Our target was a recombinase family protein from Peribacillus, or possibly a single domain of it.

Target sequence: MLIKTVAIYNRISRDNNESEDVLLNHRTITKRLCESKSYKYKLYEEIESGGKFEERKVLLQLLKDIAQGLYDGLVVVELSRIARDNLYSQMIAKVLEENDVPIITPSRIFNLNDESDRFMFDVSLTFI

The binder was a nanobody, numbered here sequentially along its chain rather than by an antibody convention.

Starting sequence: EVQLVESGGGLVQAGGSLRLSCVASGITLKDLLLAWYRQPPGNERDWVATIFLTVPLYADSVKGRFTVSRDNAKNTLYLQMNSLEPEDTATYYCWDQINQIWGQGTLVTVSS

Structure prediction before any mutation:
Amino acid sequence: MLIKTVAIYNRISRDNNESEDVLLNHRTITKRLCESKSYKYKLYEEIESGGKFEERKVLLQLLKDIAQGLYDGLVVVELSRIARDNLYSQMIAKVLEENDVPIITPSRIFNLNDESDRFMFDVSLTFI
Amino acid sequence: EVQLVESGGGLVQAGGSLRLSCVASGITLKDLLLAWYRQPPGNERDWVATIFLTVPLYADSVKGRFTVSRDNAKNTLYLQMNSLEPEDTATYYCWDQINQIWGQGTLVTVSS
């Protein structure tokens, strides 16, 4: 599969005392990855602060854009930054699978239509 | 004013079918994260199904028997319930996760 245009998704949580410096570092990492692969990209960034974040507005907009066919891949620093809970993780995985959008990390590319890659994605939920 | 109104509940024999509707007013359902929950008598609300865009998810207890869908032209969320069992007896609620709005509920009673 040829990957040309990707979405970058970076998320931090103030509930875990993550500062905006962490977001800047993740932005740098994901931008460098895209530049090294000559991917065109658009940034989607989310800061969870205080209280519940049952609304993941940036993530939901990203999933709508993926379903519209705007991106060939989804770039994150690590799998755990996509999913926070089991329900949303299953929804995210199905959207990516239905649209043939792989997850791209600095270490490797995950295709959720592959059973072993899907297992790795699911296991990432157990470390939250 | 935003309202979600469920309908379609009633008394049905085990093995039967019902279709629940949740009609929205004051808000468009198209891009929302929507769910059905149910509350069995004397118990807490349990998740049943969720739909976002075209992607449905189901609780294990209802997979293969229930289907969630949305008709954007009618601004209505549906739950088709087949092969009903007495354990499905509950008040069913629609839920708009994004705006944190519950419907008032519709009672489903499944008799053996």

The site spanned two helical stretches of the target, Lys57 to Ala67 and Asn86 to Glu98, and a loop from Lys52 to Glu55. It mixed hydrophobic residues, such as Leu60, Leu87 and Met91, with charged ones, such as Lys64, Lys94 and Glu98.

Every structure and binding change you will meet was computed, not observed in an experiment. Each candidate was built from and compared with the template, the best design up to that point.

## Candidate 1

We began with Asp31→Glu in CDR1 and Phe52→Ala in CDR2. Asp31 had formed a salt bridge with target Lys64, while Phe52 lay against target Leu60, Leu63, Lys64 and Met91. Predicted affinity fell sharply, and the binder could not be placed reliably. Glutamate kept the charge, so the missing ring was the likelier cause, though neither swap was tested alone.

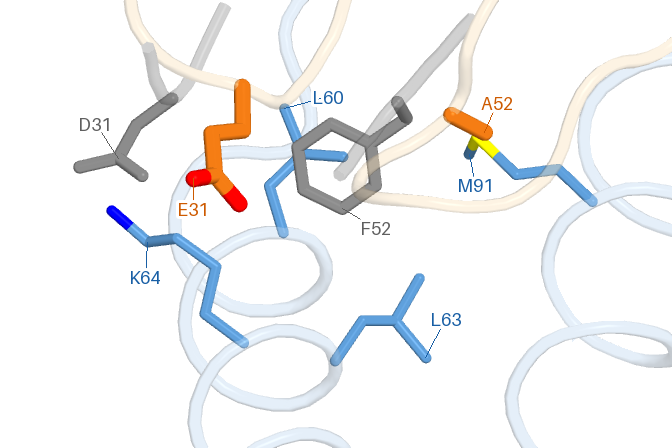
Phe52→Ala and Asp31→Glu overlaid on the earlier pose near target Leu60, Lys64 and Met91, with old side chains gray, new ones orange and target residues blue. Each close-up shows one of several predicted models, with close polar atoms joined by dashes; the description keeps to bonds found in a majority of the models.

## Candidate 2

Next came Thr54→Val and Val55→Ile in CDR2. Thr54 had grazed target Glu98, and Val55 rested against target Lys94. This was a much poorer predicted binder, with an uncertain pose. Losing a hydroxyl beside a carboxylate may have hurt, as may the added bulk.

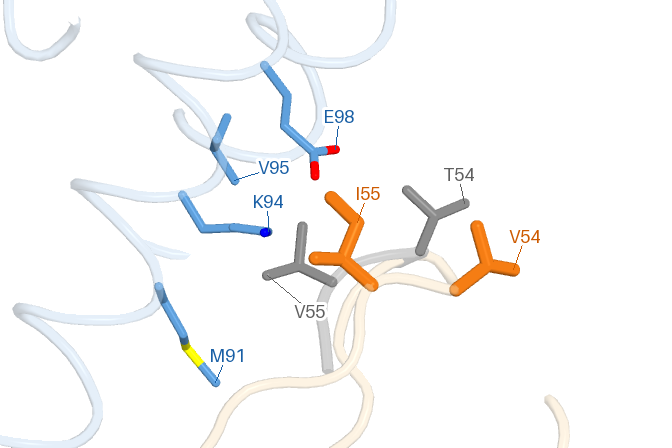
Val55→Ile and Thr54→Val beside target Lys94, Val95 and Glu98.

## Candidate 3

Ile98→Leu changed a CDR3 residue that touched target Leu60. Predicted affinity fell, and no dependable pose emerged. These side chains are isomers, so shape presumably mattered, but there were no contacts to tell us how.

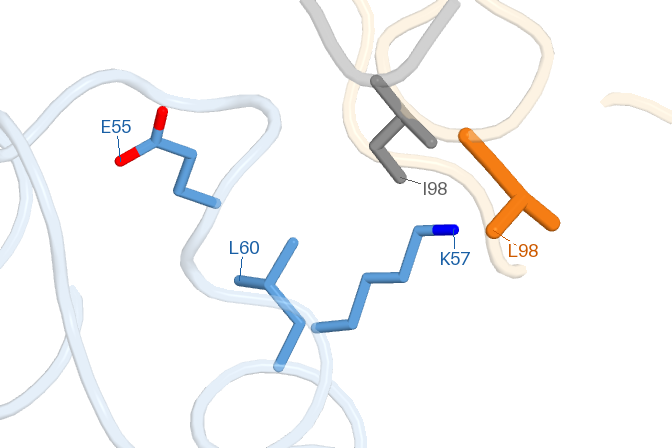
Ile98→Leu near target Glu55, Lys57 and Leu60.

## Candidate 4

Here Leu33→Val in CDR1 accompanied Ile98→Trp. Leu33 had met target Tyr88 and Met91, and Ile98 target Leu60. The result was a steep drop in predicted affinity, without a trustworthy pose. Tryptophan may have been too bulky, though we could not separate the swaps.

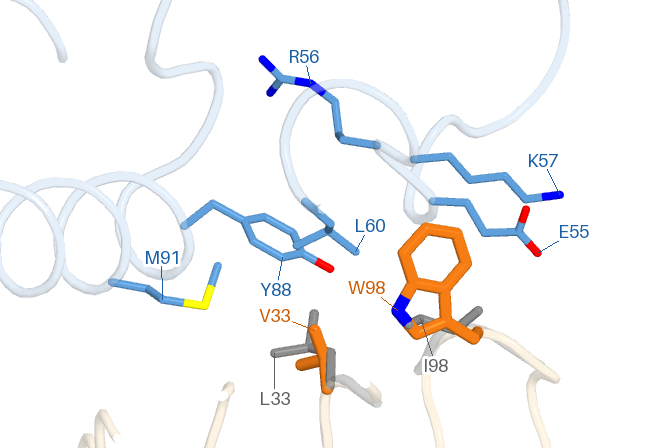
Ile98→Trp and Leu33→Val overlaid on the earlier pose near target Leu60, Tyr88 and Met91.

## Candidate 5

Leu33→Phe and Phe52→Val added a ring at one position and removed one at another. Both old residues had touched target Met91, with Leu33 also reaching target Tyr88 and Phe52 the Leu60 helix. Predicted affinity fell heavily, leaving the binder's position unresolved. The new ring apparently could not stand in for the old one.

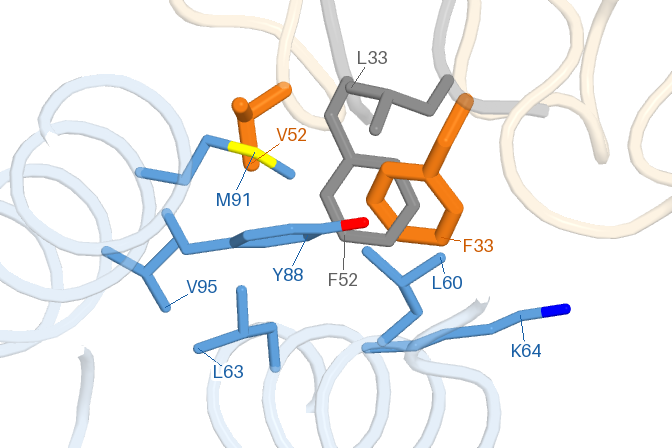
Phe52→Val and Leu33→Phe among target Leu60, Leu63, Tyr88 and Met91.

## Candidate 6

Phe52→Leu and Ile98→Val shrank two side chains that had both contacted target Leu60. The candidate was a far poorer predicted binder, and its placement was doubtful. Both positions stayed hydrophobic, suggesting that size or shape counted too.

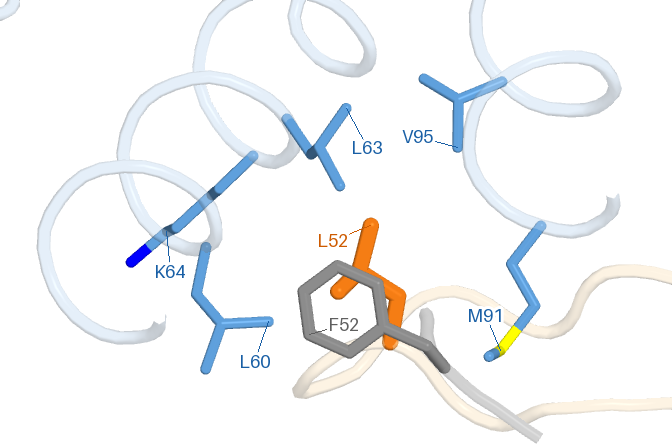
Phe52→Leu near target Leu60, Leu63, Lys64 and Met91.

## Candidate 7

Leu57→Arg altered a CDR2 residue nestled against target Leu87, Gln90, Met91 and Lys94. Predicted affinity plunged, and no convincing pose was found. A long, positive side chain probably suited neither this largely hydrophobic patch nor the neighboring lysine.

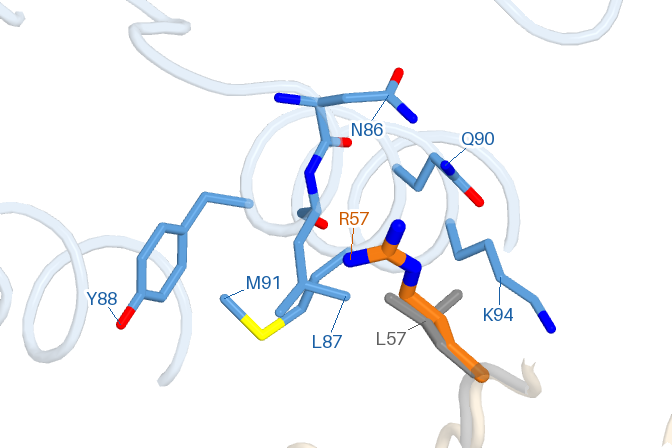
Leu57→Arg overlaid on the earlier pose by target Leu87, Gln90, Met91 and Lys94.

## Candidate 8

This one combined Asp31→Glu, Thr50→Val and Phe52→Ile. Asp31 had paired with target Lys64, Thr50 had brushed target Leu87, and Phe52 had spanned target Leu60 and Met91. It was a much poorer predicted binder, with no reliable pose. Every aliphatic replacement for Phe52 had now fared badly, although always alongside other swaps, so the starting design remained our template.

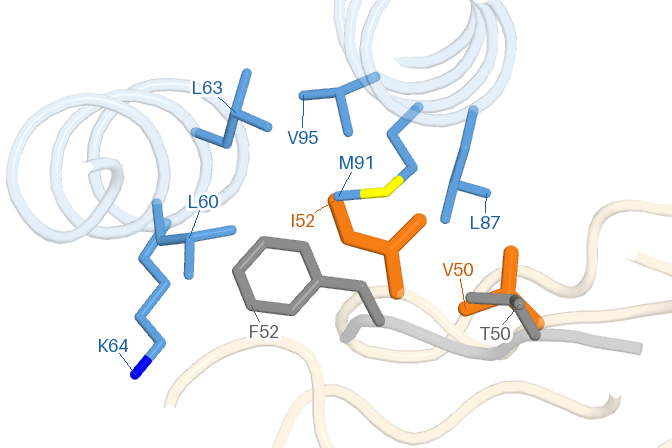
Phe52→Ile and Thr50→Val near target Leu60, Leu87 and Met91.

## Candidate 9

Pro56→Gln came with Ile98→His. The backbone of Pro56 had hydrogen-bonded to target Lys94, and Ile98 had touched target Leu60. Predicted affinity rose, making this the template.

Gln56 only skimmed target Lys94, His98 leaned against target Lys57, and binder Leu33 gained contact with target Leu60. Replacing proline may have let CDR2 relax, or histidine may have suited the polar edge of the site. The contacts did not settle which.

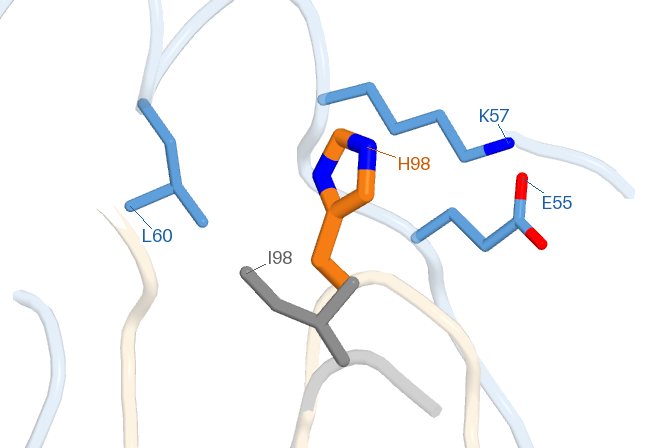
Ile98→His beside target Glu55, Lys57 and Leu60.

## Candidate 10

Leu57→Phe put a ring where leucine had touched target Leu87, Gln90, Met91 and Lys94. Down went predicted affinity. Phenylalanine reached the very same residues, so the contacts did not explain the loss; perhaps it fitted them less comfortably.

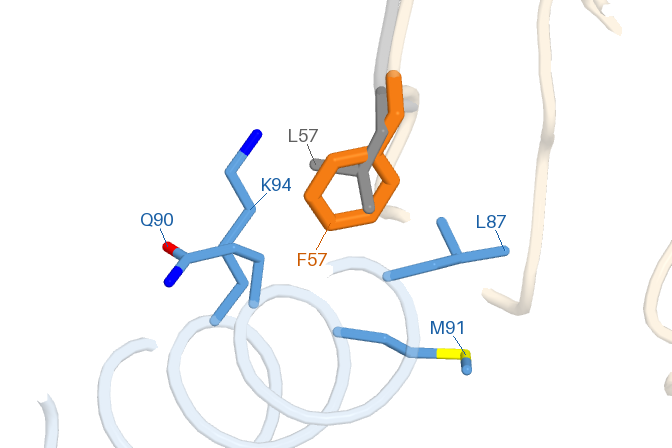
Leu57→Phe against target Leu87, Gln90, Met91 and Lys94.

## Candidate 11

Phe52→Tyr added a hydroxyl to the ring lying against target Leu60, Leu63 and Met91. This was a better predicted binder and became the template.

Tyr52 kept those contacts and made a hydrogen bond to the backbone of target Leu60, which binder His98 now touched too. With only one swap, the gain could be assigned to tyrosine, which probably added a polar anchor while preserving the ring's fit.

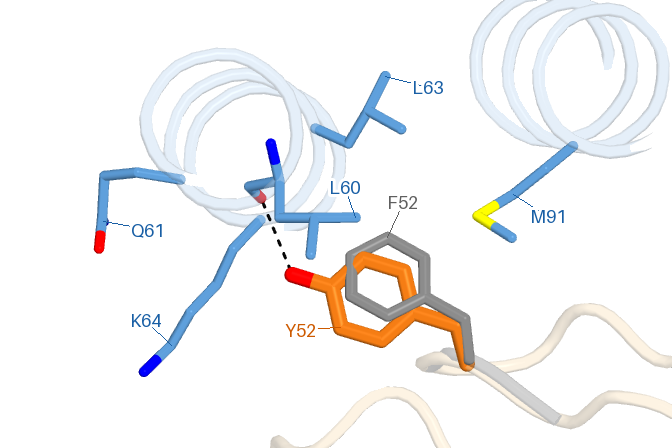
Phe52→Tyr among target Leu60, Leu63 and Met91.

## Candidate 12

Asp31→Ser, Thr54→Tyr and Gln97→Tyr touched all three CDRs. Asp31 had held its salt bridge to target Lys64, while Thr54 and Gln97 had hydrogen-bonded to target Glu98 and Tyr88, respectively. Predicted affinity fell a long way.

Ser31 still touched target Lys64, without the charge pairing. Tyr54 met target Ala67 and Glu98 and hydrogen-bonded to target Asn99. Tyr97 kept the bond to target Tyr88 and added bonds to the backbone of target Glu55 and Arg56. Meanwhile, binder Tyr52 lost target Leu63. The bulky rings may have nudged the binder out of position despite their new contacts.

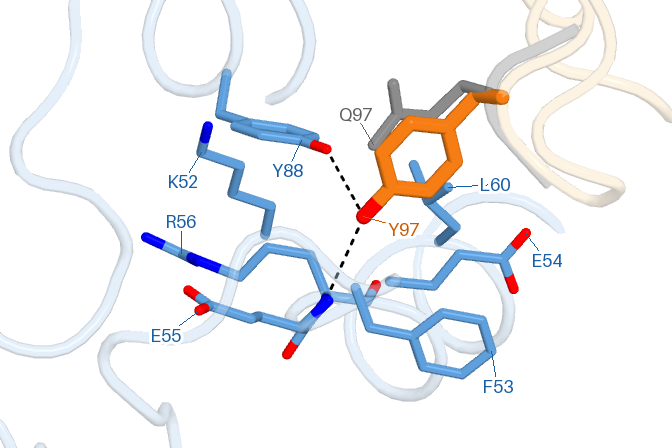
Gln97→Tyr near target Glu54, Glu55, Arg56, Leu60 and Tyr88.

## Candidate 13

Gln97→Tyr then appeared alone, again replacing the hydrogen-bond partner of target Tyr88. The candidate was a poorer predicted binder.

Tyr97 retained that bond and pressed against target Phe53, Leu60 and Tyr88, so the contacts offered no clear reason. The smaller loss here suggested that the other swaps in candidate 12 had carried a cost of their own.

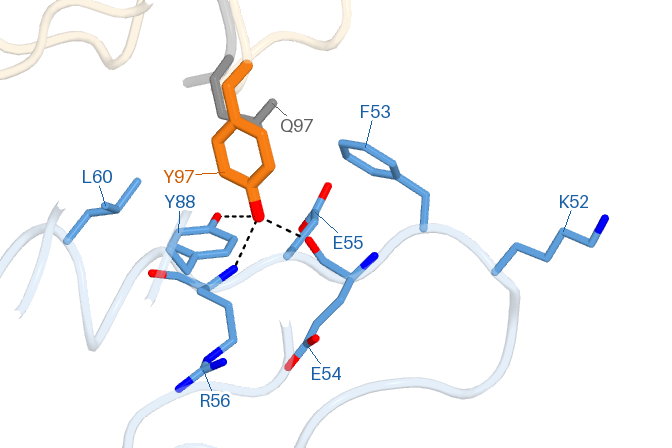
Gln97→Tyr near target Phe53, Leu60 and Tyr88.

## Candidate 14

Now we had Leu33→Ala, Gln97→Met and Gln100→Met. Leu33 had contacted target Leu60 and Met91, Gln97 had bonded to target Tyr88, and Gln100 had just reached target Phe53. Predicted affinity rose, and the template changed accordingly.

Ala33 kept only target Leu60. Met97 settled against target Leu87, Tyr88 and Met91, and Met100 along target Phe53, Glu54 and Glu55. Framework Glu44 gained a salt bridge with target Lys52, while binder Asp31 lost target Lys64 and binder Tyr52 lost target Leu63. Alanine may have made room for flexible, hydrophobic Met97, but the credit belonged to the swaps as a group.

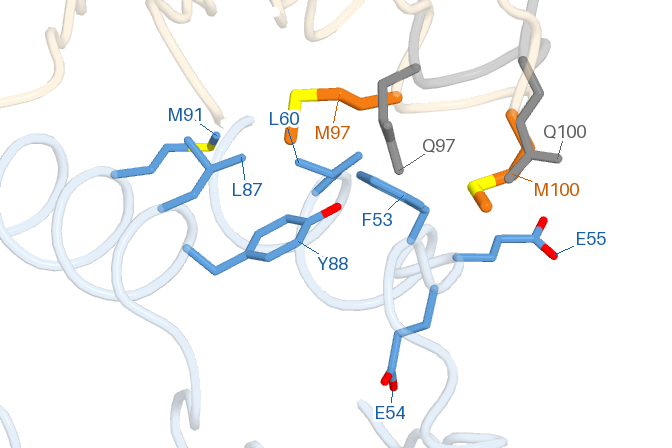
Gln97→Met and Gln100→Met near target Phe53, Glu54, Leu87, Tyr88 and Met91.

## Candidate 15

Leu57→Pro replaced a side chain that by then touched target Gln90 and Met91. It yielded a better predicted binder, which became the template.

Pro57 kept both contacts and added target Lys94. In the binder's framework, Tyr37 reached target Leu87, Arg45 target Phe53, and Trp47 target Asn86, although Met97 lost target Met91 and Met100 lost target Phe53. Compact, rigid proline may have let the framework sit closer, consistent with the losses for larger arginine and phenylalanine on earlier templates.

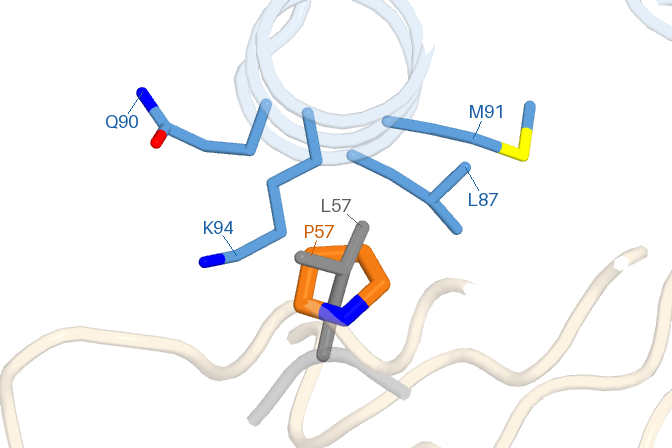
Leu57→Pro beside target Gln90, Met91 and Lys94.

## Candidate 16

Tyr52→Phe, Thr54→Asp and His98→Arg arrived together. Tyr52 had hydrogen-bonded to the backbone of target Leu60, Thr54 had bonded to target Glu98, and His98 had touched target Leu60. Predicted affinity dropped steeply.

Phe52 contacted target Leu60, Leu63, Met91 and Val95 but could not make the hydrogen bond. Asp54 sat at the fringe of target Glu98, and Arg98 came close to target Lys64. Binder Arg45, Thr50 and Leu53 also lost contacts. Lost hydrogen bonds and like charges probably combined, in proportions we could not tell.

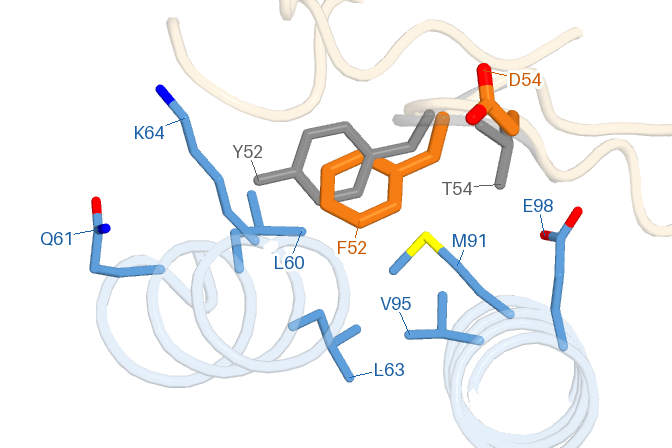
Tyr52→Phe and Thr54→Asp near target Leu60, Met91, Val95 and Glu98.

## Candidate 17

Tyr52→Gln put an amide in place of the ring that touched target Leu60 and Met91 and bonded to the Leu60 backbone. This was a far poorer predicted binder whose pose could not be trusted. Glutamine can donate hydrogen bonds, but it probably lacked the necessary hydrophobic surface.

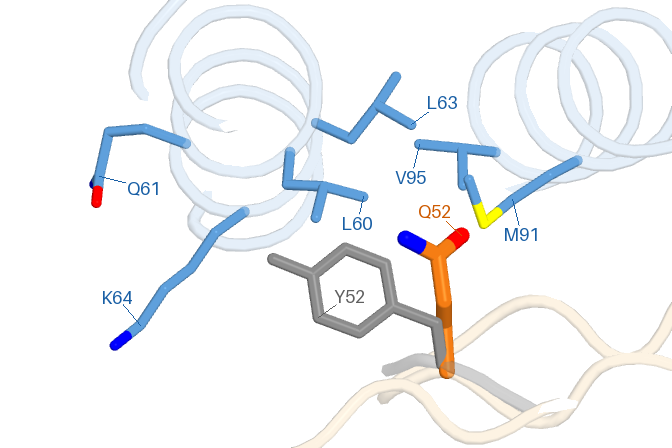
Tyr52→Gln overlaid on the earlier pose near target Leu60, Leu63 and Met91.

## Candidate 18

Tyr52→Asn offered a shorter amide at the same spot between target Leu60 and Met91. Again predicted affinity fell sharply, with no settled pose. Asparagine presumably could neither fill the space nor reach the target's backbone.

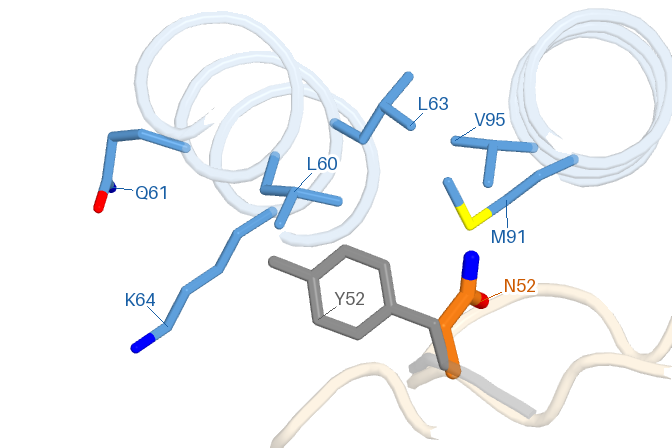
Tyr52→Asn overlaid on the earlier pose near target Leu60, Leu63 and Met91.

## Candidate 19

Tyr52→Asn was paired with Met97→Leu. Tyr52 had engaged target Leu60 and Met91, and Met97 target Leu87 and Tyr88. The loss in predicted affinity was large, and the pose stayed uncertain. Since asparagine alone had caused a large loss, we learned little about leucine.

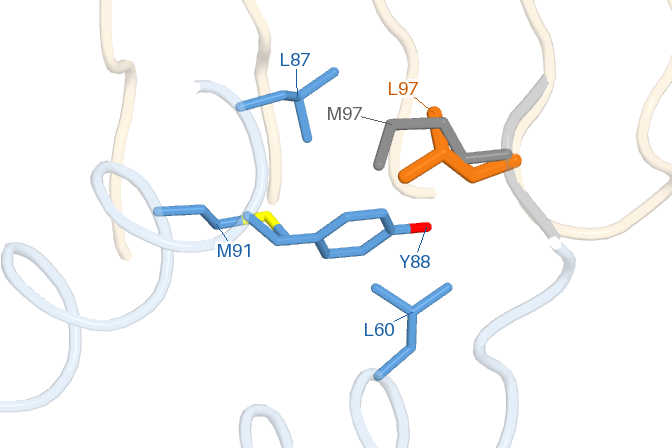
Met97→Leu overlaid on the earlier pose near target Leu87, Tyr88 and Met91.

## The design and its target

The best design was candidate 15, carrying Leu33→Ala, Phe52→Tyr, Pro56→Gln, Leu57→Pro, Gln97→Met, Ile98→His and Gln100→Met. It was a far better predicted binder than the starting design, and its interface was modelled with confidence.

Final sequence: EVQLVESGGGLVQAGGSLRLSCVASGITLKDLALAWYRQPPGNERDWVATIYLTVQPYADSVKGRFTVSRDNAKNTLYLQMNSLEPEDTATYYCWDMHNMIWGQGTLVTVSS

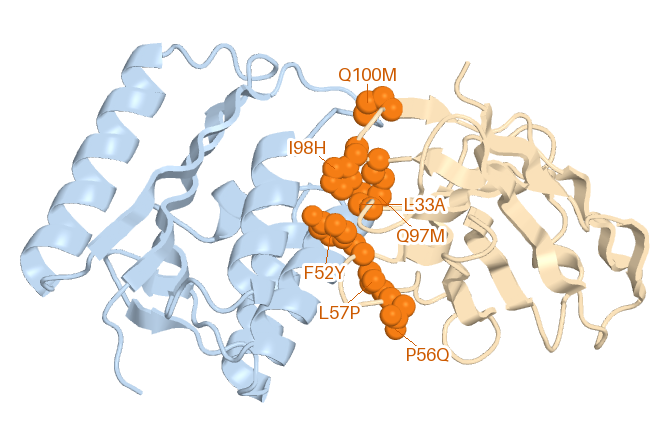
The whole final complex, with the target pale blue, the binder pale orange and side chains differing from the start as orange spheres.

So what did this target want? Most clearly, the predictions favored an aromatic ring at binder position 52, against target Leu60 and Met91, preferably tyrosine with its hydrogen bond to the target's backbone. At binder position 57, facing target Gln90, Met91 and Lys94, they favored compact proline.

Other preferences were more tentative, because those swaps came in groups. They included small Ala33 and His98 beside target Leu60, flexible Met97 against target Leu87 and Tyr88, and Met100 along target Glu54 and Glu55. Binder Thr54, bonded to target Glu98, and Val55, against target Lys94 and Val95, were never improved upon. The framework carried part of the interface too: Tyr37 and Trp47 met target Leu87, Trp102 joined CDR3's Trp95 at target Phe53, and Glu44 paired with target Lys52.

The predictions argued against removing the ring at binder position 52, adding bulk at 57, using tyrosine at 97, or placing charges beside like charges on the target. Extra contacts alone did not make a better predicted binder; a side chain's size and chemistry apparently had to suit the patch it faced.